Scientist: The target is a MarR family transcriptional regulator from Anaerostipes, with this sequence: MYEDDGIYHLLLKINHKNFAIGFAYLKEAGLHPGQMPLITSLYKKEGVTQKEIADKLGIKPSTINVMIRRLEKKEFVIRKQDPEDQRRSLVYLTVHGRQIYEKISGAAVDIKDQVMNTFTEDEKEELFRLLTKFYEGLEKLVDLEMGTCKCKE

The starting minibinder is: SKEAEKLIKEFRAASEALKKAVEKGDEKEMLKVLKKLYKILEKIDDNEEAPEALSEDFEELLYLTLFIPPDYNPSVLGMAQAVAYKASLLM

Structure prediction before any mutation:
Amino acid sequence: MYEDDGIYHLLLKINHKNFAIGFAYLKEAGLHPGQMPLITSLYKKEGVTQKEIADKLGIKPSTINVMIRRLEKKEFVIRKQDPEDQRRSLVYLTVHGRQIYEKISGAAVDIKDQVMNTFTEDEKEELFRLLTKFYEGLEKLVDLEMGTCKCKE
Amino acid sequence: SKEAEKLIKEFRAASEALKKAVEKGDEKEMLKVLKKLYKILEKIDDNEEAPEALSEDFEELLYLTLFIPPDYNPSVLGMAQAVAYKASLLM
């Protein structure tokens, strides 16, 4: 079935499977899928404030605060005073946090390859093009519905 | 605090209701309870105390939502994913 409703249902099924796989895999490392955007962001650029993280990820400050406290308890992250402004705390990955992220990222690549190896290169290119088109359509709808940053066109 | 205790009670009651609805395969009840859980999670998201007390409860909820069959009603599946994601941010 290729009806539009069938396409949306299939995307929901795919997302459900991806979430389930990620949850099971990350749990063994003491992590959860919702925490991954924060850890990924810190891996790319650490030494940032909680506010900067919340703004970058589009997540409420209260949620970031809870997540950081839990990750700190598990020794994945630490907070240090900003040497240039003692009123600010900067968030860093620990050595442990970096090592776990690198292990998970490598395993995620292996799992992705198992699925993608069932596709030809032409199929991968077409899938990417079509999903990009779908994503861009959703981005336009978010701008229209939010009515925020939409300036002159 | 009183606010946090109230939210914890509401969350646990709704989680139990979802468990029963899943065991029965009652898609209409599942959707009803999932919508309720999502709103409770939004309130918990604004409370700094409640998420700490509910860490294990959130994990149990994630397992429960992942056992909902993916070929169920798309509204149920979509709402379950929204609830699971929201809870995972609070864990």

Colleague: All structures and binding effects here are computed predictions, not measurements.

Scientist: Does L to Y at position 66 make this a better binder?

Colleague: No, it is predicted to be far worse. L66, in the binder's third helix, lies against target F19, A20 and F23 and makes a backbone hydrogen bond to target H16. With tyrosine, no reliable binding arrangement emerges. The larger ring and its hydroxyl may fit this hydrophobic patch poorly.

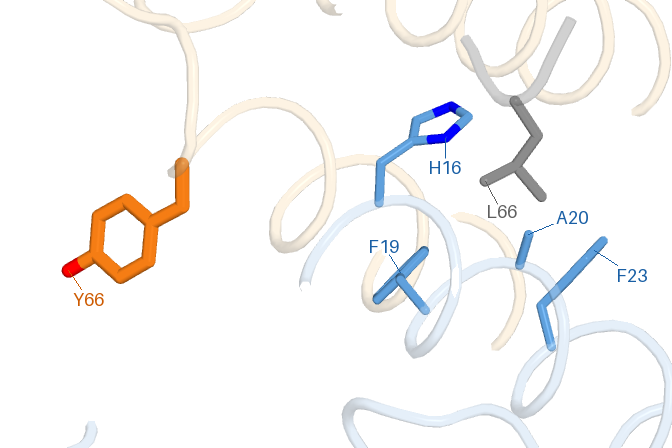
L to Y at position 66, overlaid on the earlier pose near target H16, F19, A20 and F23, with the old side chain gray, the new one orange and target residues blue. Here and below, any dashes link polar atoms that lie close in one sampled model; a bond that most other predictions lack is treated as absent in the text.

Scientist: Is L to Y at position 89 an upgrade?

Colleague: More of a sidegrade in predicted binding, so the starting design remains our template, the best so far. L89, in the fourth helix, touches target G34. Tyrosine keeps that contact and also reaches target I59 and M67. There seems to be room for a ring, but no evident reward.

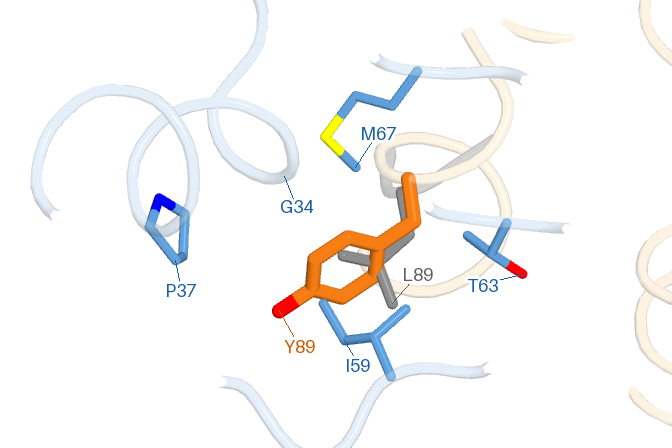
L to Y at position 89, near target G34, I59 and M67.

Scientist: Would L to K at that position give a better or a worse binder?

Colleague: A far worse one, by prediction. Where leucine rests against target G34, lysine leaves the binder without a convincing placement. Since tyrosine fits, charge is a likelier problem than size: a partly buried lysine gives up favorable interactions with water.

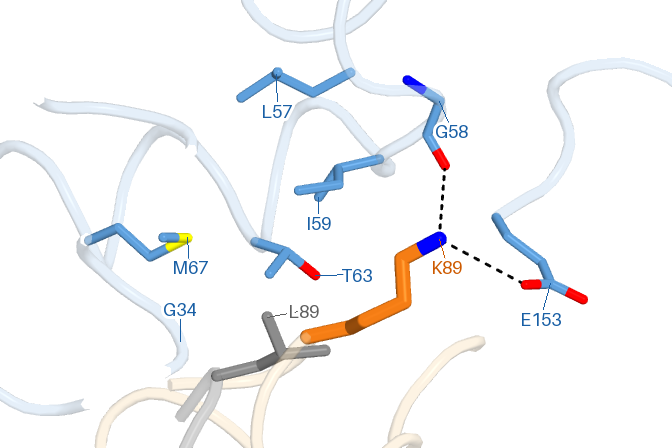
L to K at position 89, near target G34, I59, T63 and M67.

Scientist: Describe the change in affinity from L to S at position 77 together with Q to M at position 81.

Colleague: Predicted affinity falls. In the template's fourth helix, L77 nestles against target L12, K13 and H16. Binder Q81 touches target N15 and H16, and hydrogen bonds to N15 and the L12 backbone. The variant's contacts are uncertain. Serine offers less nonpolar surface and methionine cannot reproduce those hydrogen bonds, so either swap could be responsible.

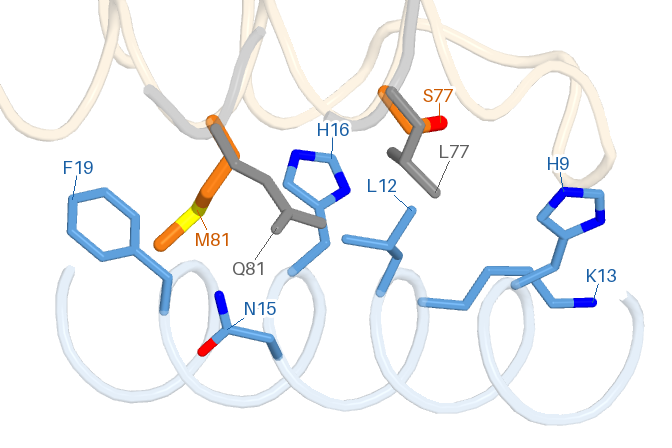
L to S at position 77 and Q to M at position 81, near target L12, K13, N15 and H16.

Scientist: Classify Y to L at position 85 plus L to S at position 89 as affinity-enhancing, affinity-reducing or neutral.

Colleague: Strongly affinity-reducing in the predictions, with no well-defined complex. In the template, Y85 only grazes target F19, while L89 meets target G34. Such light contacts hardly explain so large a loss, and the effects of these fourth-helix swaps cannot be separated here.

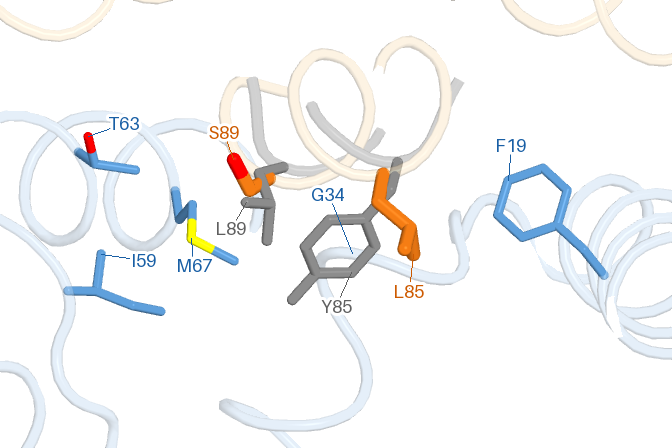
Y to L at position 85 and L to S at position 89, near target F19, G34 and M67.

Scientist: What consequence does Q to V at position 81 have for binding?

Colleague: Essentially none is predicted, and the template stays. Valine still touches target H16 but gives up glutamine's hydrogen bonds to target L12 and N15, while binder T65 gains a backbone hydrogen bond to H16. Glutamine's bonds therefore look dispensable, perhaps because they mostly replace bonds to water.

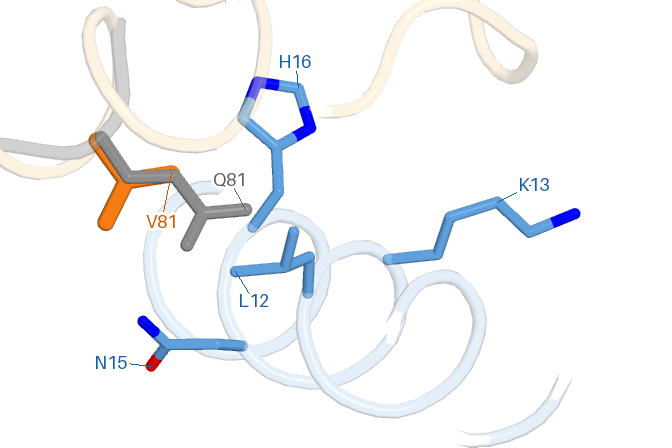
Q to V at position 81, near target L12, N15 and H16.

Scientist: Does E to T at position 48 make this a better binder?

Colleague: No, predicted binding is about the same, so the template keeps glutamate. E48, in the third helix, only brushes target N65, V66 and R69, and threonine just skims R69. In this template there seems little to lose.

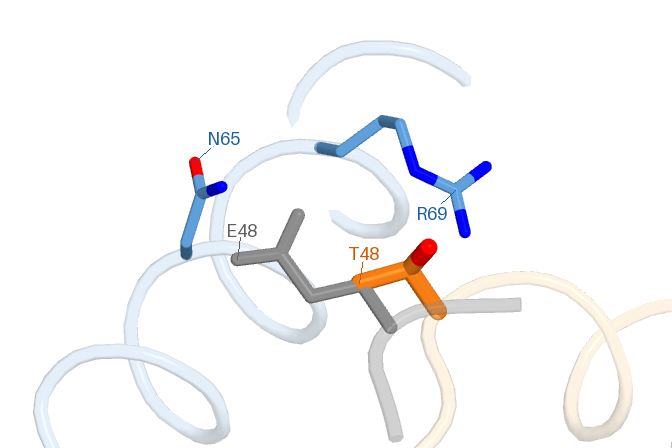
E to T at position 48, near target N65 and R69.

Scientist: Is L to R at position 62 an upgrade?

Colleague: No, a steep predicted downgrade. L62, in the binder's third helix, presses against the rings of target F19 and F23. With arginine, the binder has no dependable position on the target. A long, charged side chain probably suits that oily surface poorly.

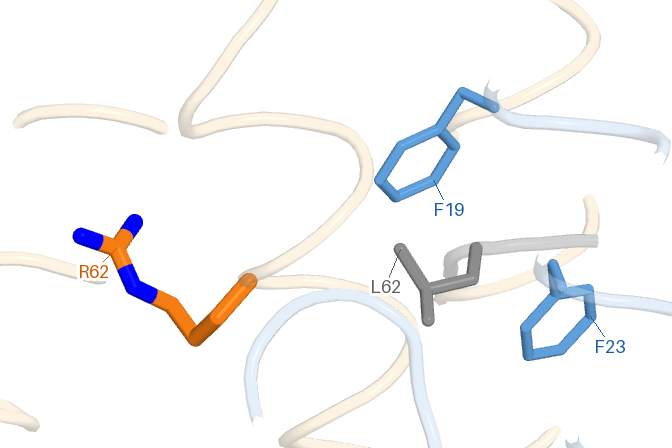
L to R at position 62, overlaid on the earlier pose near target F19 and F23.

Scientist: Does L to K at position 66 turn this into a better or a worse binder?

Colleague: A far worse binder is predicted. Leucine's fit against target F19, A20 and F23 gives way to an uncertain complex, plausibly because burying a charge there is costly. Taken with the tyrosine variant, this suggests a preference for a moderately sized, nonpolar side chain.

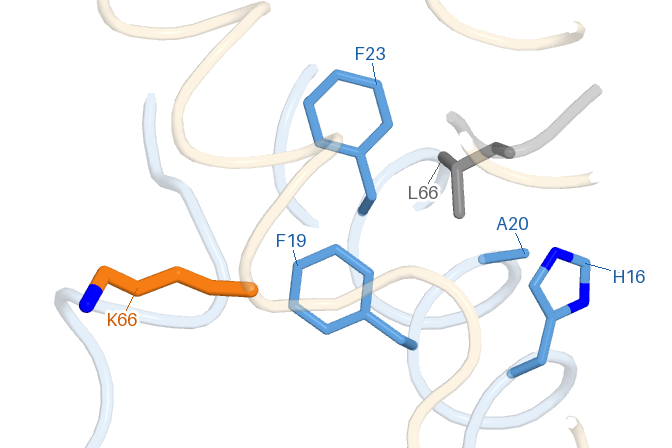
L to K at position 66, overlaid on the earlier pose near target H16, F19, A20 and F23.

Scientist: How does affinity change with Q to E at position 81?

Colleague: Predicted affinity falls, and no clear binding mode remains. Glutamate resembles glutamine in shape but cannot donate a hydrogen bond to the target's L12 backbone. Valine loses that bond without penalty, though, so the likelier cause is a negative charge confined beside target N15 and H16.

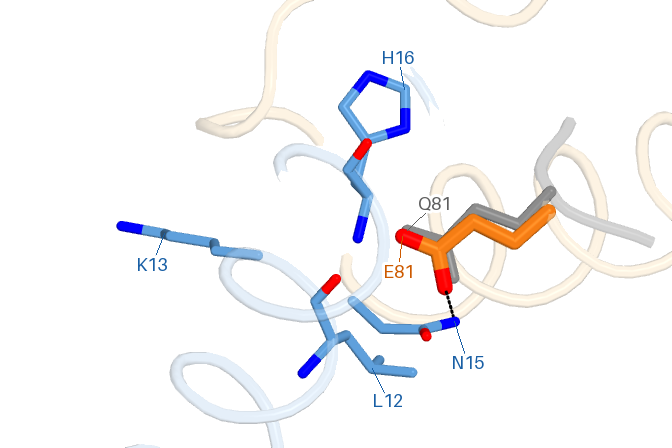
Q to E at position 81, near target L12, N15 and H16.

Scientist: Is Y to E at position 63 affinity-enhancing, affinity-reducing or neutral?

Colleague: Affinity-enhancing, as modelled, and this variant becomes the template. Y63, in the third helix, lies against target F23 and K27 and hydrogen bonds to K27. Glutamate keeps the F23 contact and forms a salt bridge with K27, probably a better match for its positive charge. Elsewhere, binder D71 pairs with target K13 and binder L89 reaches target M67, which may also help.

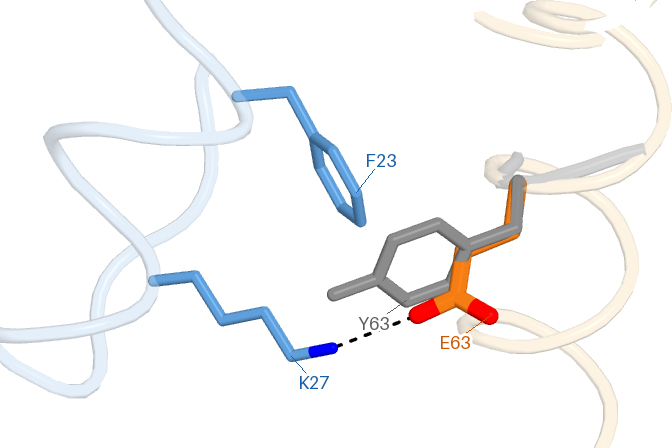
Y to E at position 63, near target F23 and K27.

Scientist: What does P to I at position 51 do to binding?

Colleague: Predicted binding becomes much stronger, so I51 joins E63 in the template. Both proline and isoleucine touch target V66 and make a backbone hydrogen bond to target R70, but isoleucine also reaches target S62. Binder D45 and D46 settle against target K60, and D45 adds a backbone hydrogen bond to target T63, although some packing against target K27 and M67 is lost. The branched side chain may seat this end of the third helix more snugly.

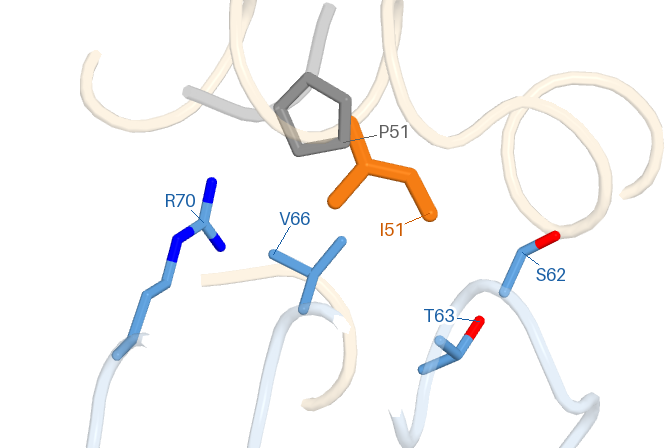
P to I at position 51, near target S62, T63, V66 and R70.

Scientist: Does L to V at position 62 make this a better binder?

Colleague: Yes, the predictions say it does, and V62 is carried forward. Valine meets target F19 and F23 just as leucine does. Binder M91 now reaches F23 too, while binder S88 loses contact with target P33. Unlike arginine, valine keeps the site nonpolar, and its smaller size may let neighbors fit better.

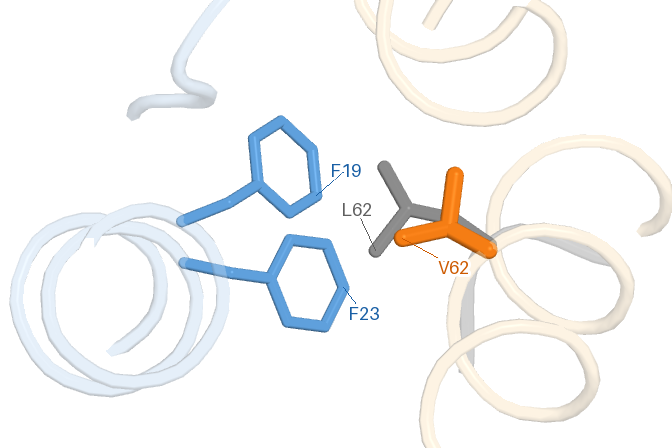
L to V at position 62, near target F19 and F23.

Scientist: Is S to E at position 55, combined with L to S at position 89, an upgrade?

Colleague: Yes, a predicted upgrade, and both enter the template. In the third helix, S55 scarcely reaches target R70, whereas glutamate lies along it and forms a salt bridge. Serine at 89 trades leucine's packing against target G34 for glancing contacts. Among other shifts, binder E59 settles against target K27 and H32, and binder M91 leaves target F23. The salt bridge is a plausible cause, but neither swap is assessed alone.

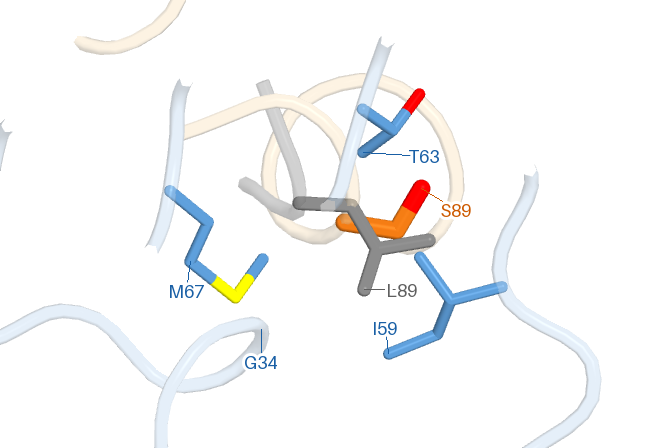
L to S at position 89, near target G34, T63 and M67.

Scientist: Would E to D at position 59 with D to L at position 71 give a better or a worse binder?

Colleague: A worse one is expected, so the template stands. The shorter aspartate in the third helix keeps the salt bridge to target K27 but loses packing against K27 and H32. In the binder's loop, L71 makes a backbone hydrogen bond to target H9 but forfeits the salt bridge to target K13. Either loss could matter, despite a new contact between binder Y72 and target Y2.

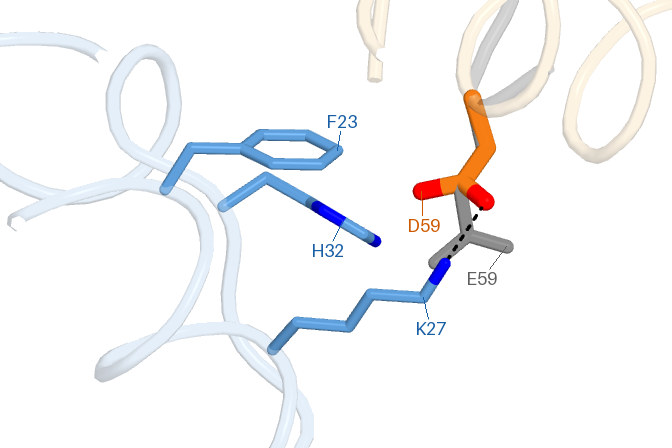
E to D at position 59, near target F23, K27 and H32.

Scientist: Describe the change in affinity from I to Y at position 51.

Colleague: Predicted affinity falls sharply. Tyrosine retains isoleucine's contacts with target S62, T63 and V66, adds packing against target R70 and hydrogen bonds to the T63 backbone. Some neighbors gain contacts, while binder D45, E48 and L90 lose some around target S62 and T63. The ring may crowd this region, but the contacts alone do not explain so large a drop.

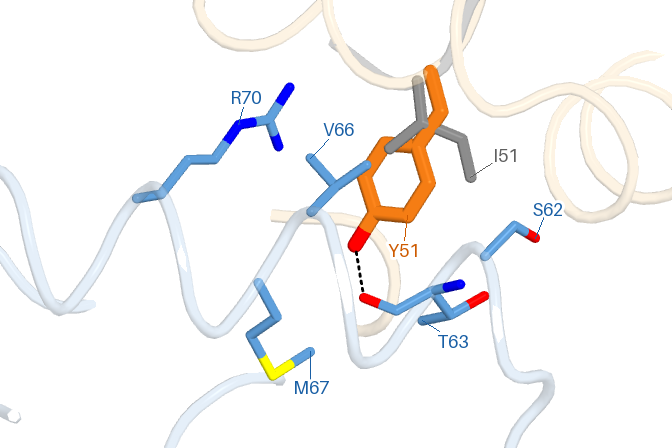
I to Y at position 51, near target S62, T63, V66 and R70.

Scientist: Which design is best overall?

Colleague: The template carrying I51, E55, V62, E63 and S89, predicted to bind far better than the start: SKEAEKLIKEFRAASEALKKAVEKGDEKEMLKVLKKLYKILEKIDDNEEAIEALEEDFEELVELTLFIPPDYNPSVLGMAQAVAYKASSLM

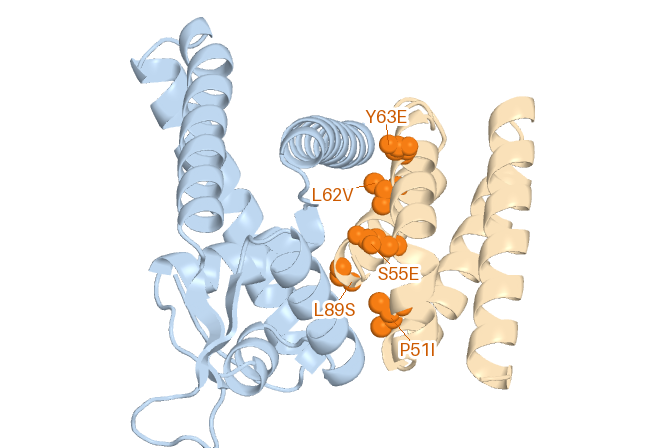
The final complex, with the target pale blue, the binder pale orange and side chains that differ from the start as orange spheres.

Scientist: What does this target want from a binder?

Colleague: The predictions favor modestly sized aliphatic side chains on its hydrophobic patches: binder V62 and L66 over the target's F19, A20 and F23 surface, and binder I51 against target S62, T63 and V66. Around these, they favor acids facing the target's basic residues: binder E55 at R70, E59 and E63 at K27, and probably D71 at K13. In the binder's fourth helix, L77 and Y85 seem worth keeping, though neither is varied alone. Position 81 accepts glutamine or valine, and position 89 accepts leucine, tyrosine or, alongside E55, serine.

The predictions argue against positive charge at binder positions 62, 66 and 89, glutamate at 81, and bulky tyrosine at 51 or 66.